# An antibody Fv against a Burkholderia Rap1a domain protein, change by change

We start with an antibody Fv that sits across several helices and loops of its target, a Rap1a immunity protein domain-containing protein from Burkholderia. Every structure and every effect on binding here comes from computation, not experiment.

The target: MRTRYKAAAAAFLFATTIGAHAEITTGAKLQEWLSSNDGALHLAATMYIVGVLDDDGVLQAAEMKGLMKPDQAPRHLCASGKAKGPELQQSVARMLNERPELKRMPAVLAVRAALARDYPCS

The starting design: VH: EVQLVQSGAEVKKPGASVKVSCKASGYTDDLYFMHWVRQAPGQGLEWIGGIVTGVNFTKYRRKFQGRVTMTADTSTSTVYMELSSLRSEDTAVYYCTRLEYRDDYGFFAYWGQGTLVTVSS VL: DVQVTQSPSSLSASVGDRVTITCRSSQSTHGYDGYDELSWYLHKPGKAPQLLIYGASNRASGVPDRFSGSGSGTDFTLTISSLQPEDFATYYCLQLDEFLYTFGQGTKVEIK

Modelled complex:
Amino acid sequence: MRTRYKAAAAAFLFATTIGAHAEITTGAKLQEWLSSNDGALHLAATMYIVGVLDDDGVLQAAEMKGLMKPDQAPRHLCASGKAKGPELQQSVARMLNERPELKRMPAVLAVRAALARDYPCS
Amino acid sequence: EVQLVQSGAEVKKPGASVKVSCKASGYTDDLYFMHWVRQAPGQGLEWIGGIVTGVNFTKYRRKFQGRVTMTADTSTSTVYMELSSLRSEDTAVYYCTRLEYRDDYGFFAYWGQGTLVTVSS
Amino acid sequence: DVQVTQSPSSLSASVGDRVTITCRSSQSTHGYDGYDELSWYLHKPGKAPQLLIYGASNRASGVPDRFSGSGSGTDFTLTISSLQPEDFATYYCLQLDEFLYTFGQGTKVEIK
Repeated sequence: MRTRYKAAAAAFLFATTIGAHAEITTGAKLQEWLSSNDGALHLAATMYIVGVLDDDGVLQAAEMKGLMKPDQAPRHLCASGKAKGPELQQSVARMLNERPELKRMPAVLAVRAALARDYPCS
Repeated sequence: EVQLVQSGAEVKKPGASVKVSCKASGYTDDLYFMHWVRQAPGQGLEWIGGIVTGVNFTKYRRKFQGRVTMTADTSTSTVYMELSSLRSEDTAVYYCTRLEYRDDYGFFAYWGQGTLVTVSS
Repeated sequence: DVQVTQSPSSLSASVGDRVTITCRSSQSTHGYDGYDELSWYLHKPGKAPQLLIYGASNRASGVPDRFSGSGSGTDFTLTISSLQPEDFATYYCLQLDEFLYTFGQGTKVEIK
């Protein structure tokens, strides 16, 4: 009885700890999504990339309104209006294949590096 | 061969800011991972933070958050670290170093020569 | 934040001695894909740090084979099999945890 109760309590504590901390999406995880035959994982990859573009738009607006200094924001992206989901996915997949060091990093770095390269702000 | 050359020594008063530069040579692309490490007199090495150039992503040790800013100028292959609200305990030699990867392991292979920053009244 | 503790803080040794330095981390050094993100550096006054070992056990290019690293998880060891005059320095381990790098406090190796 005590052993089962302790095991149940430990499982509960692990679950609450996991639920309290957001897990960072890595380049490796994004690469797994991009290379999958599973449509749900491809959708997850697309929504991640679109989320980065949406956030970049907010950061760009904040900078233009003086709410952020230019050196407090990452380099802005210009892929919106130039590329659609499949093209965005291909760009990011190429970057992750070419720069495997990005796999151990937050996926946002691979997305930003890929889109800055393939869709520059001229 | 990658070489990192830092700006010269600085003497500052408490409350001031200092901006140290690190110029890289031998680079062939926009995307690299530059970090800053310091050593105060009689102390060990302390990681301050890093920047991913090209995308300008930064991460700082919590104790420096709000006082440190790292920036990059890819046209000159130069990374900057600015530390504000200086205190006497910020007296240290400041190094830039480049993060490298081999076999999916990261490490600091290339180091600048160091920049002495002295904070005194 | 991760706490990284080296042992000993200092030691005295003679040329030819075998030296062992340990590094203990408060959290596993396993990276996202299970690799140990632990490296060892040598530092002399007035010089930049020098990489010795990466990935817990891989000798960096140009580092003599008297230097070796071992360990996994939270406990790591740097061994110098036969100390040479140029090896008197301070040694640091470095752990990576989600883009945060933490040095050990250092181990000063002095001539006896």

Binder residues are marked HC for the heavy chain or LC for the light chain, and all others belong to the target. Numbering runs sequentially along each chain, without an antibody scheme.

On the heavy side, HC Asp29 forms a salt bridge with target Arg99, while HC Leu31, HC Phe33, HC Val55 and HC Phe57 cover a largely nonpolar patch that includes Leu102, Met105, Leu109 and Ala113. On the light side, LC Asp33, LC Tyr35 and LC Glu37 gather around target Arg104. We compare each mutant with the parent, meaning the best design so far.

## LC Asp33Glu

With LC Asp33Glu, the modelled complex seems about as tightly bound as before. In CDR-L1, the aspartate pairs with target Arg104. Glutamate has the same charge on a longer arm, yet finds no lasting partner, and LC Tyr32 stops packing against Thr26. These contacts apparently matter little here. We keep the parent.

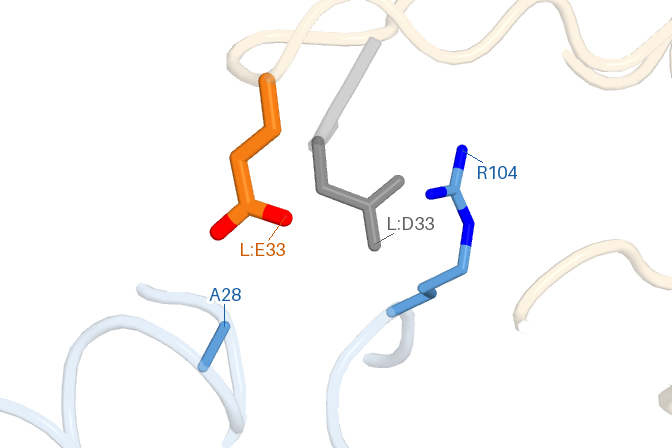
LC Asp33Glu near target Ala28 and Arg104, with the old side chain in gray, the new one in orange and target residues in blue. The close-ups each come from a single predicted structure, whose polar contacts are dashed; some don't hold up in repeat predictions, and the text doesn't count them.

## HC Phe33Ser and HC Asp104Trp

With HC Phe33Ser and HC Asp104Trp, the predicted association deteriorates. In the parent, HC Phe33 of CDR-H1 lies against target Glu101 and Met105, while HC Asp104 of CDR-H3 only grazes Arg104.

The mutant cannot be placed reliably, so we have no new contacts to read. Losing one ring could leave a gap, and adding a larger one elsewhere could cause crowding, but we cannot separate the two. Both changes are dropped.

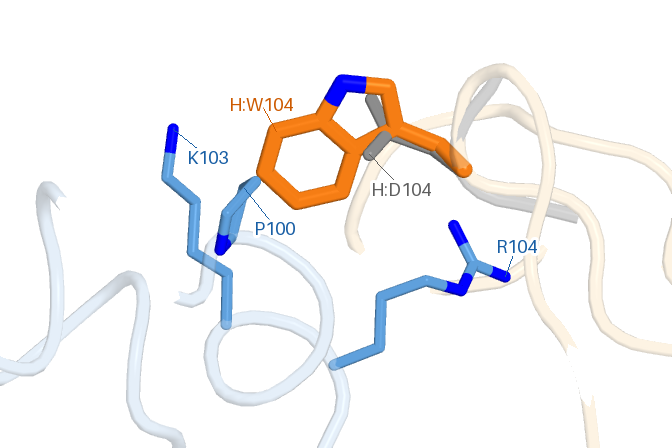
HC Asp104Trp, laid onto the parent's pose, near target Pro100, Lys103 and Arg104.

## HC Val52Phe

HC Val52Phe gives a binder predicted to be better than the parent. The valine, in CDR-H2, hardly reaches target Leu109, whereas phenylalanine meets Leu102, Leu109 and Ala113. The binder also shifts: HC Phe33 gains contact with both leucines, and HC Leu31 stops packing against Arg99.

The likely explanation is that the larger ring buries nonpolar surface that valine leaves uncovered. This mutant becomes the parent.

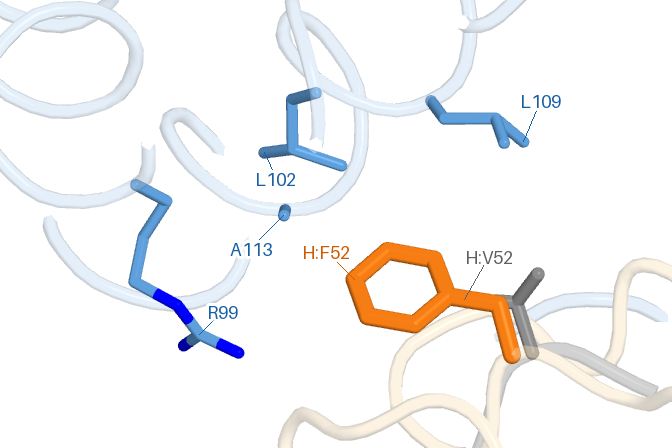
HC Val52Phe with target Arg99, Leu102, Leu109 and Ala113.

## HC Leu31Val

For HC Leu31Val, the computed verdict is destabilizing for binding. This CDR-H1 leucine now touches target Met95 and Ala113, and its backbone hydrogen-bonds to Arg99. Valine keeps that bond and the Met95 contact but loses Ala113.

Elsewhere, HC Phe33 comes away from Leu102 and Leu109, and HC Arg98 ends up near target Arg99, positive beside positive. Thinner packing and repulsion may both contribute. The leucine stays.

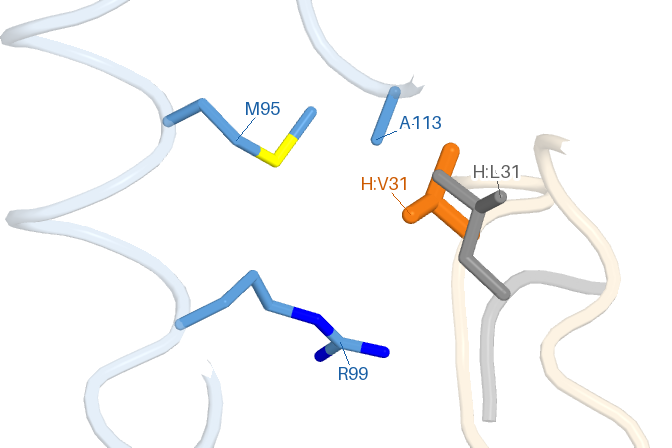
HC Leu31Val with target Met95, Arg99 and Ala113.

## HC Gly106Phe

HC Gly106Phe brings a large predicted improvement on this target. The glycine, in CDR-H3, has no side chain and makes no consistent contact. Phenylalanine settles against target Glu101, Arg104 and Met105.

Remember that charged residues have hydrocarbon stems, which can support a ring much as methionine does. This new packing probably outweighs what the light chain gives up, namely LC Tyr32 against Ala28 and LC Phe99 against Pro106. We carry the change forward.

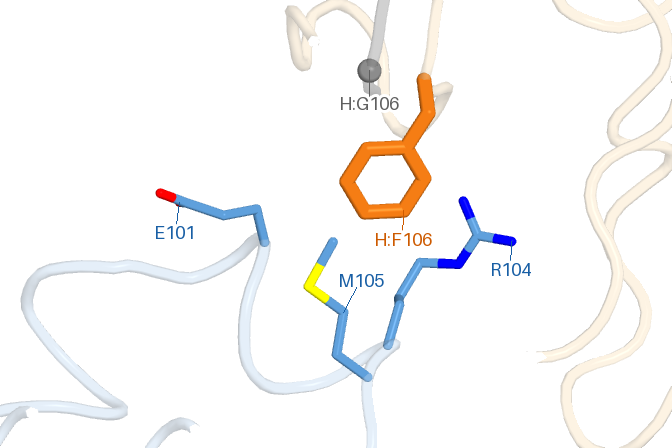
HC Gly106Phe with target Glu101, Arg104 and Met105.

## LC Asp33Gln

With LC Asp33Gln, the complex is predicted to be about as tightly bound as the parent's. The salt bridge to target Arg104 goes, but glutamine rests against that arginine and hydrogen-bonds to both its side chain and its backbone. Together with the glutamate mutant, this suggests that the position can do without a salt bridge. We retain the aspartate.

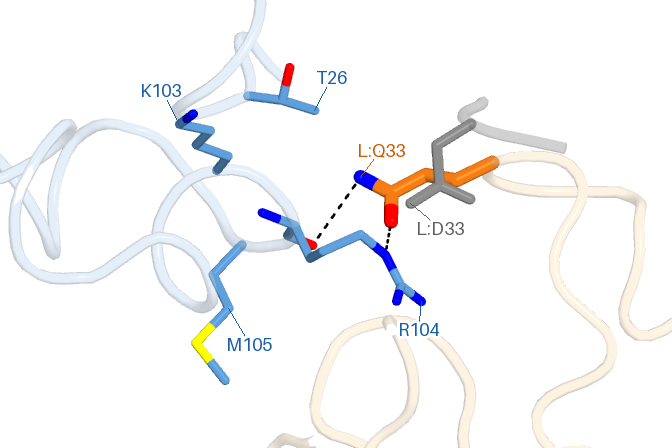
LC Asp33Gln with target Thr26, Lys103, Arg104 and Met105.

## LC Tyr32Gly

With LC Tyr32Gly, the modelled association seems to hold. In the parent, this CDR-L1 tyrosine leans on target Thr26 and hydrogen-bonds to the backbone of Arg104. Glycine does neither, and the contacts do not explain why the loss costs so little. A visible interaction need not be an important one. The parent is unchanged.

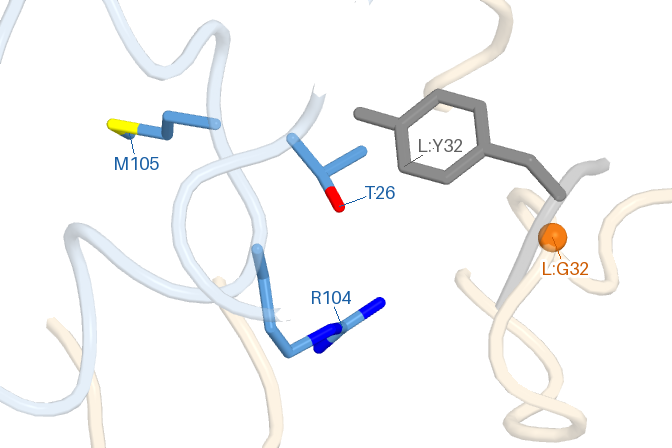
LC Tyr32Gly with target Thr26, Arg104 and Met105.

## HC Asn56Ile

HC Asn56Ile is expected to make a poorer binder than the parent. The asparagine, in CDR-H2, just brushes the target loop at Ala73, Pro74 and Arg75. Isoleucine packs against the first two, HC Asp30 gains a salt bridge to Arg75, and LC Phe99 returns to Pro106.

However, HC Val55 loses its backbone-to-backbone hydrogen bond with Arg75, HC Phe52 leaves Ala113, and HC Thr69 leaves Asp71. Perhaps the branched side chain disturbs how CDR-H2 sits, at a cost the new contacts cannot repay. We keep asparagine.

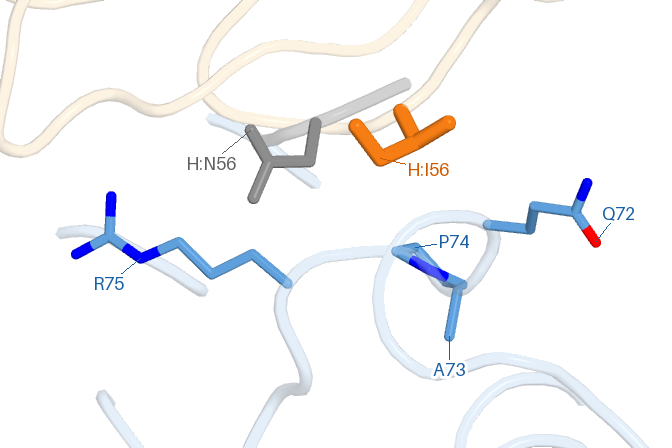
HC Asn56Ile with target Gln72, Ala73, Pro74 and Arg75.

## HC Leu31Tyr

For HC Leu31Tyr, the computed verdict is neutral for binding. Tyrosine keeps the backbone bond to target Arg99 and the contact with Ala113, and trades packing on Met95 for a hydrogen bond to Arg75.

Notice that leucine and tyrosine both reach Ala113, while valine does not. Reach may therefore count for more here than exact shape. We continue with leucine.

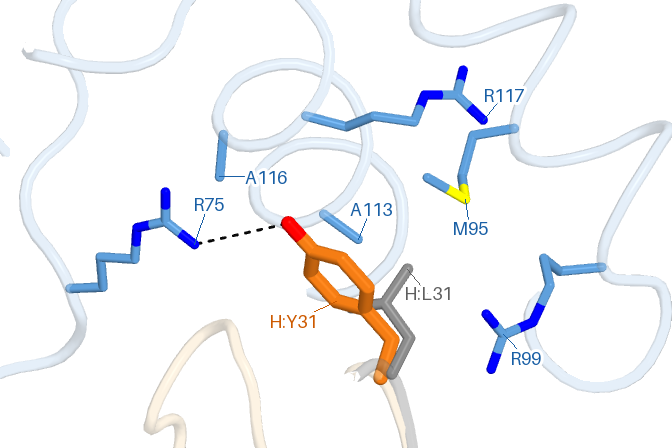
HC Leu31Tyr with target residues including Arg75, Met95, Arg99 and Ala113.

## HC Phe52Tyr and LC Asp33Leu

HC Phe52Tyr with LC Asp33Leu brings a large predicted impairment. The tyrosine still touches target Leu102 and Leu109 but loses Ala113, and the leucine replaces the salt bridge to Arg104 with simple packing. HC Phe33 loses Leu102, while LC Phe99 gains Pro106.

A hydroxyl is costly to bury in a nonpolar patch, which makes the tyrosine a plausible cause. But leucine also removes a polar group beside an arginine, and neither change is tested alone. We take neither forward.

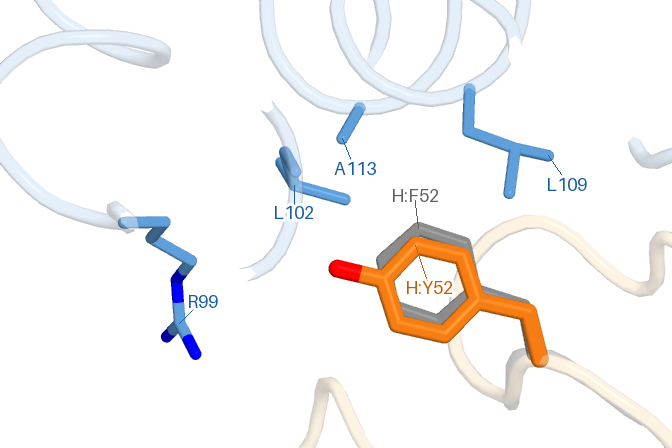
HC Phe52Tyr with target Arg99, Leu102, Leu109 and Ala113.

## HC Phe106His and LC Asp33Trp

With HC Phe106His and LC Asp33Trp, the modelled complex seems more loosely bound. Histidine keeps target Met105 and hydrogen-bonds to the backbone of Glu101, but no longer packs against Glu101 or Arg104. Tryptophan gives up the salt bridge to lie against Thr26 and Arg104, and LC Phe99 again picks up Pro106.

The smaller, more polar histidine may cover this surface less well, though the bulky tryptophan could share the blame. The parent stands.

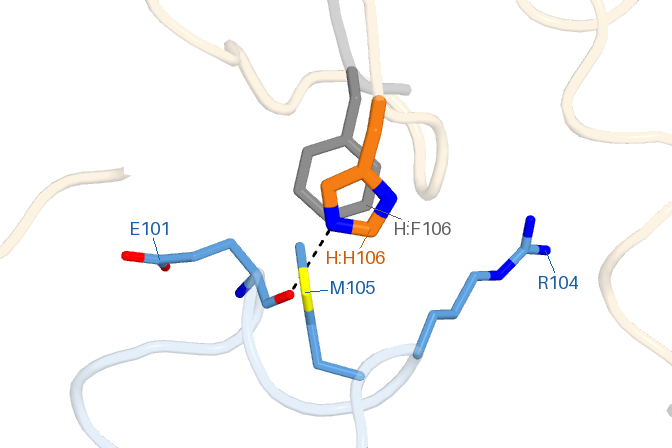
HC Phe106His with target Glu101, Arg104 and Met105.

## HC Phe57Met and LC Glu37Asp

With HC Phe57Met and LC Glu37Asp, the predicted association improves. In CDR-H2, phenylalanine touches target Val108 and Leu109; methionine keeps both and adds Pro74 and Arg112. In CDR-L1, aspartate preserves the salt bridge to Arg104 without glutamate's packing. HC Thr69 loses contact with Asp71.

Flexible methionine may follow the surface better than a rigid ring, and the shorter acid may give up less freedom when it pairs. The credit belongs to the two together, and both enter the parent.

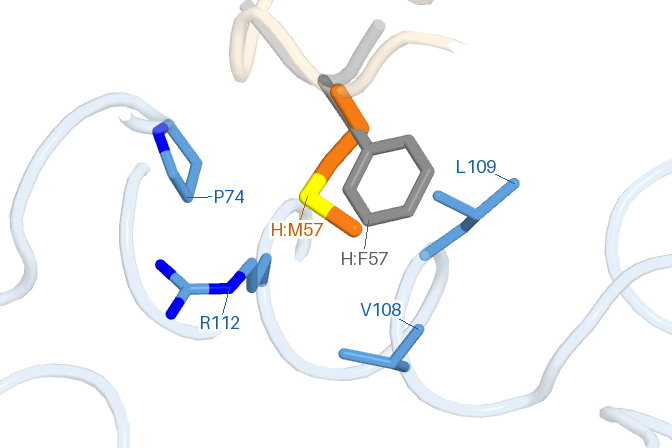
HC Phe57Met with target Pro74, Val108, Leu109 and Arg112.

## HC Asp104Asn

HC Asp104Asn gives a binder predicted to be on par with the parent. This CDR-H3 residue hydrogen-bonds to target Arg104 through its backbone, and asparagine does the same, which may be why removing the charge matters little. HC Asn56 also gains contact with Pro74. The aspartate remains.

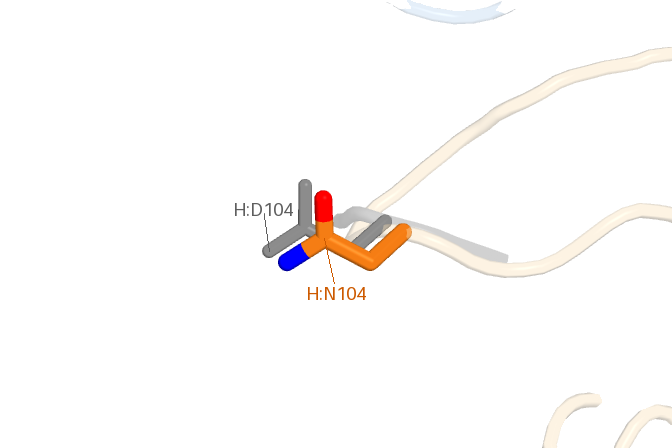
HC Asp104Asn, with no target residue close enough to be drawn.

## HC Tyr32His

For HC Tyr32His, the computed verdict is neutral. The CDR-H1 tyrosine only skims target Arg99, and histidine has no stable contact, so this side chain seems peripheral. HC Asn56 meets Pro74 and HC Thr69 meets Asp71, without a clear benefit. We stay with the parent.

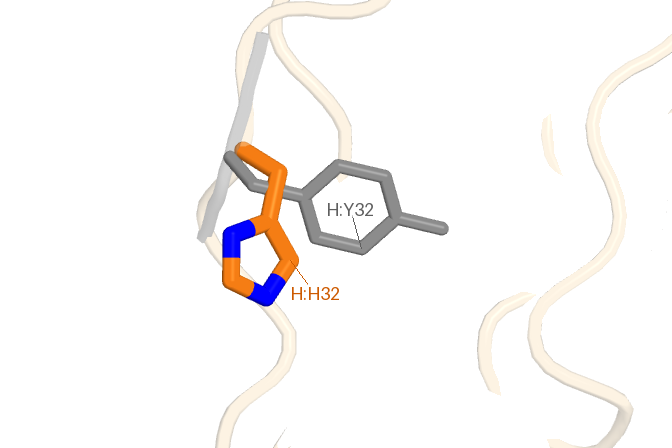
HC Tyr32His, with no target residue near enough to appear.

## HC Val52Phe, HC Phe57Met, HC Gly106Phe and LC Glu37Asp together

The best design overall carries these four changes: VH: EVQLVQSGAEVKKPGASVKVSCKASGYTDDLYFMHWVRQAPGQGLEWIGGIFTGVNMTKYRRKFQGRVTMTADTSTSTVYMELSSLRSEDTAVYYCTRLEYRDDYFFFAYWGQGTLVTVSS VL: DVQVTQSPSSLSASVGDRVTITCRSSQSTHGYDGYDDLSWYLHKPGKAPQLLIYGASNRASGVPDRFSGSGSGTDFTLTISSLQPEDFATYYCLQLDEFLYTFGQGTKVEIK

It is predicted to bind far better than the starting design, and its interface is modelled with confidence.

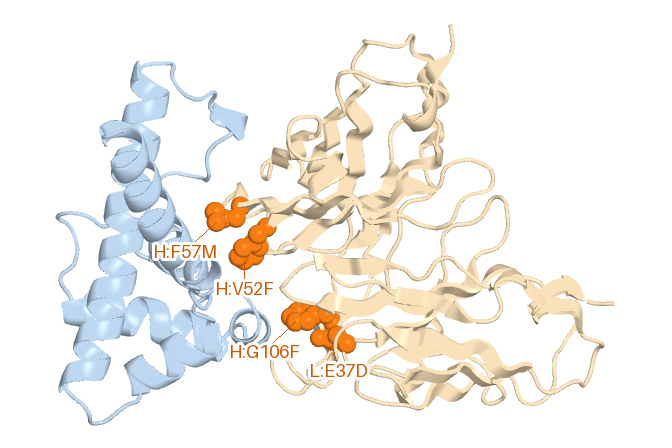
The whole final complex, with the target in pale blue, the binder in pale orange and the side chains that differ from the start as orange spheres.

So what does this target want? Above all, the predictions favor large nonpolar side chains at two sites: HC Phe52 against target Leu102, Leu109 and Ala113, and HC Phe106 against Glu101, Arg104 and Met105. Around them, they favor keeping the ring of HC Phe33 and enough reach at HC position 31, from leucine or tyrosine. Flexible HC Met57 and the short acid LC Asp37 are favored as a pair.

The best model also keeps salt bridges from HC Asp29 to target Arg99 and from LC Asp37 to Arg104, along with backbone bonds from CDR-H2 to Arg75, although their separate worth is untested. LC Tyr32, HC Tyr32 and HC Asp104 each tolerate a replacement, and LC Asp33 accepts glutamate or glutamine.

The predictions argue against shortening HC Leu31 to valine or putting isoleucine at HC position 56. More tentatively, because the evidence comes from paired changes, they argue against making the rings at HC positions 52 and 106 more polar, or replacing HC Phe33 with a small polar residue.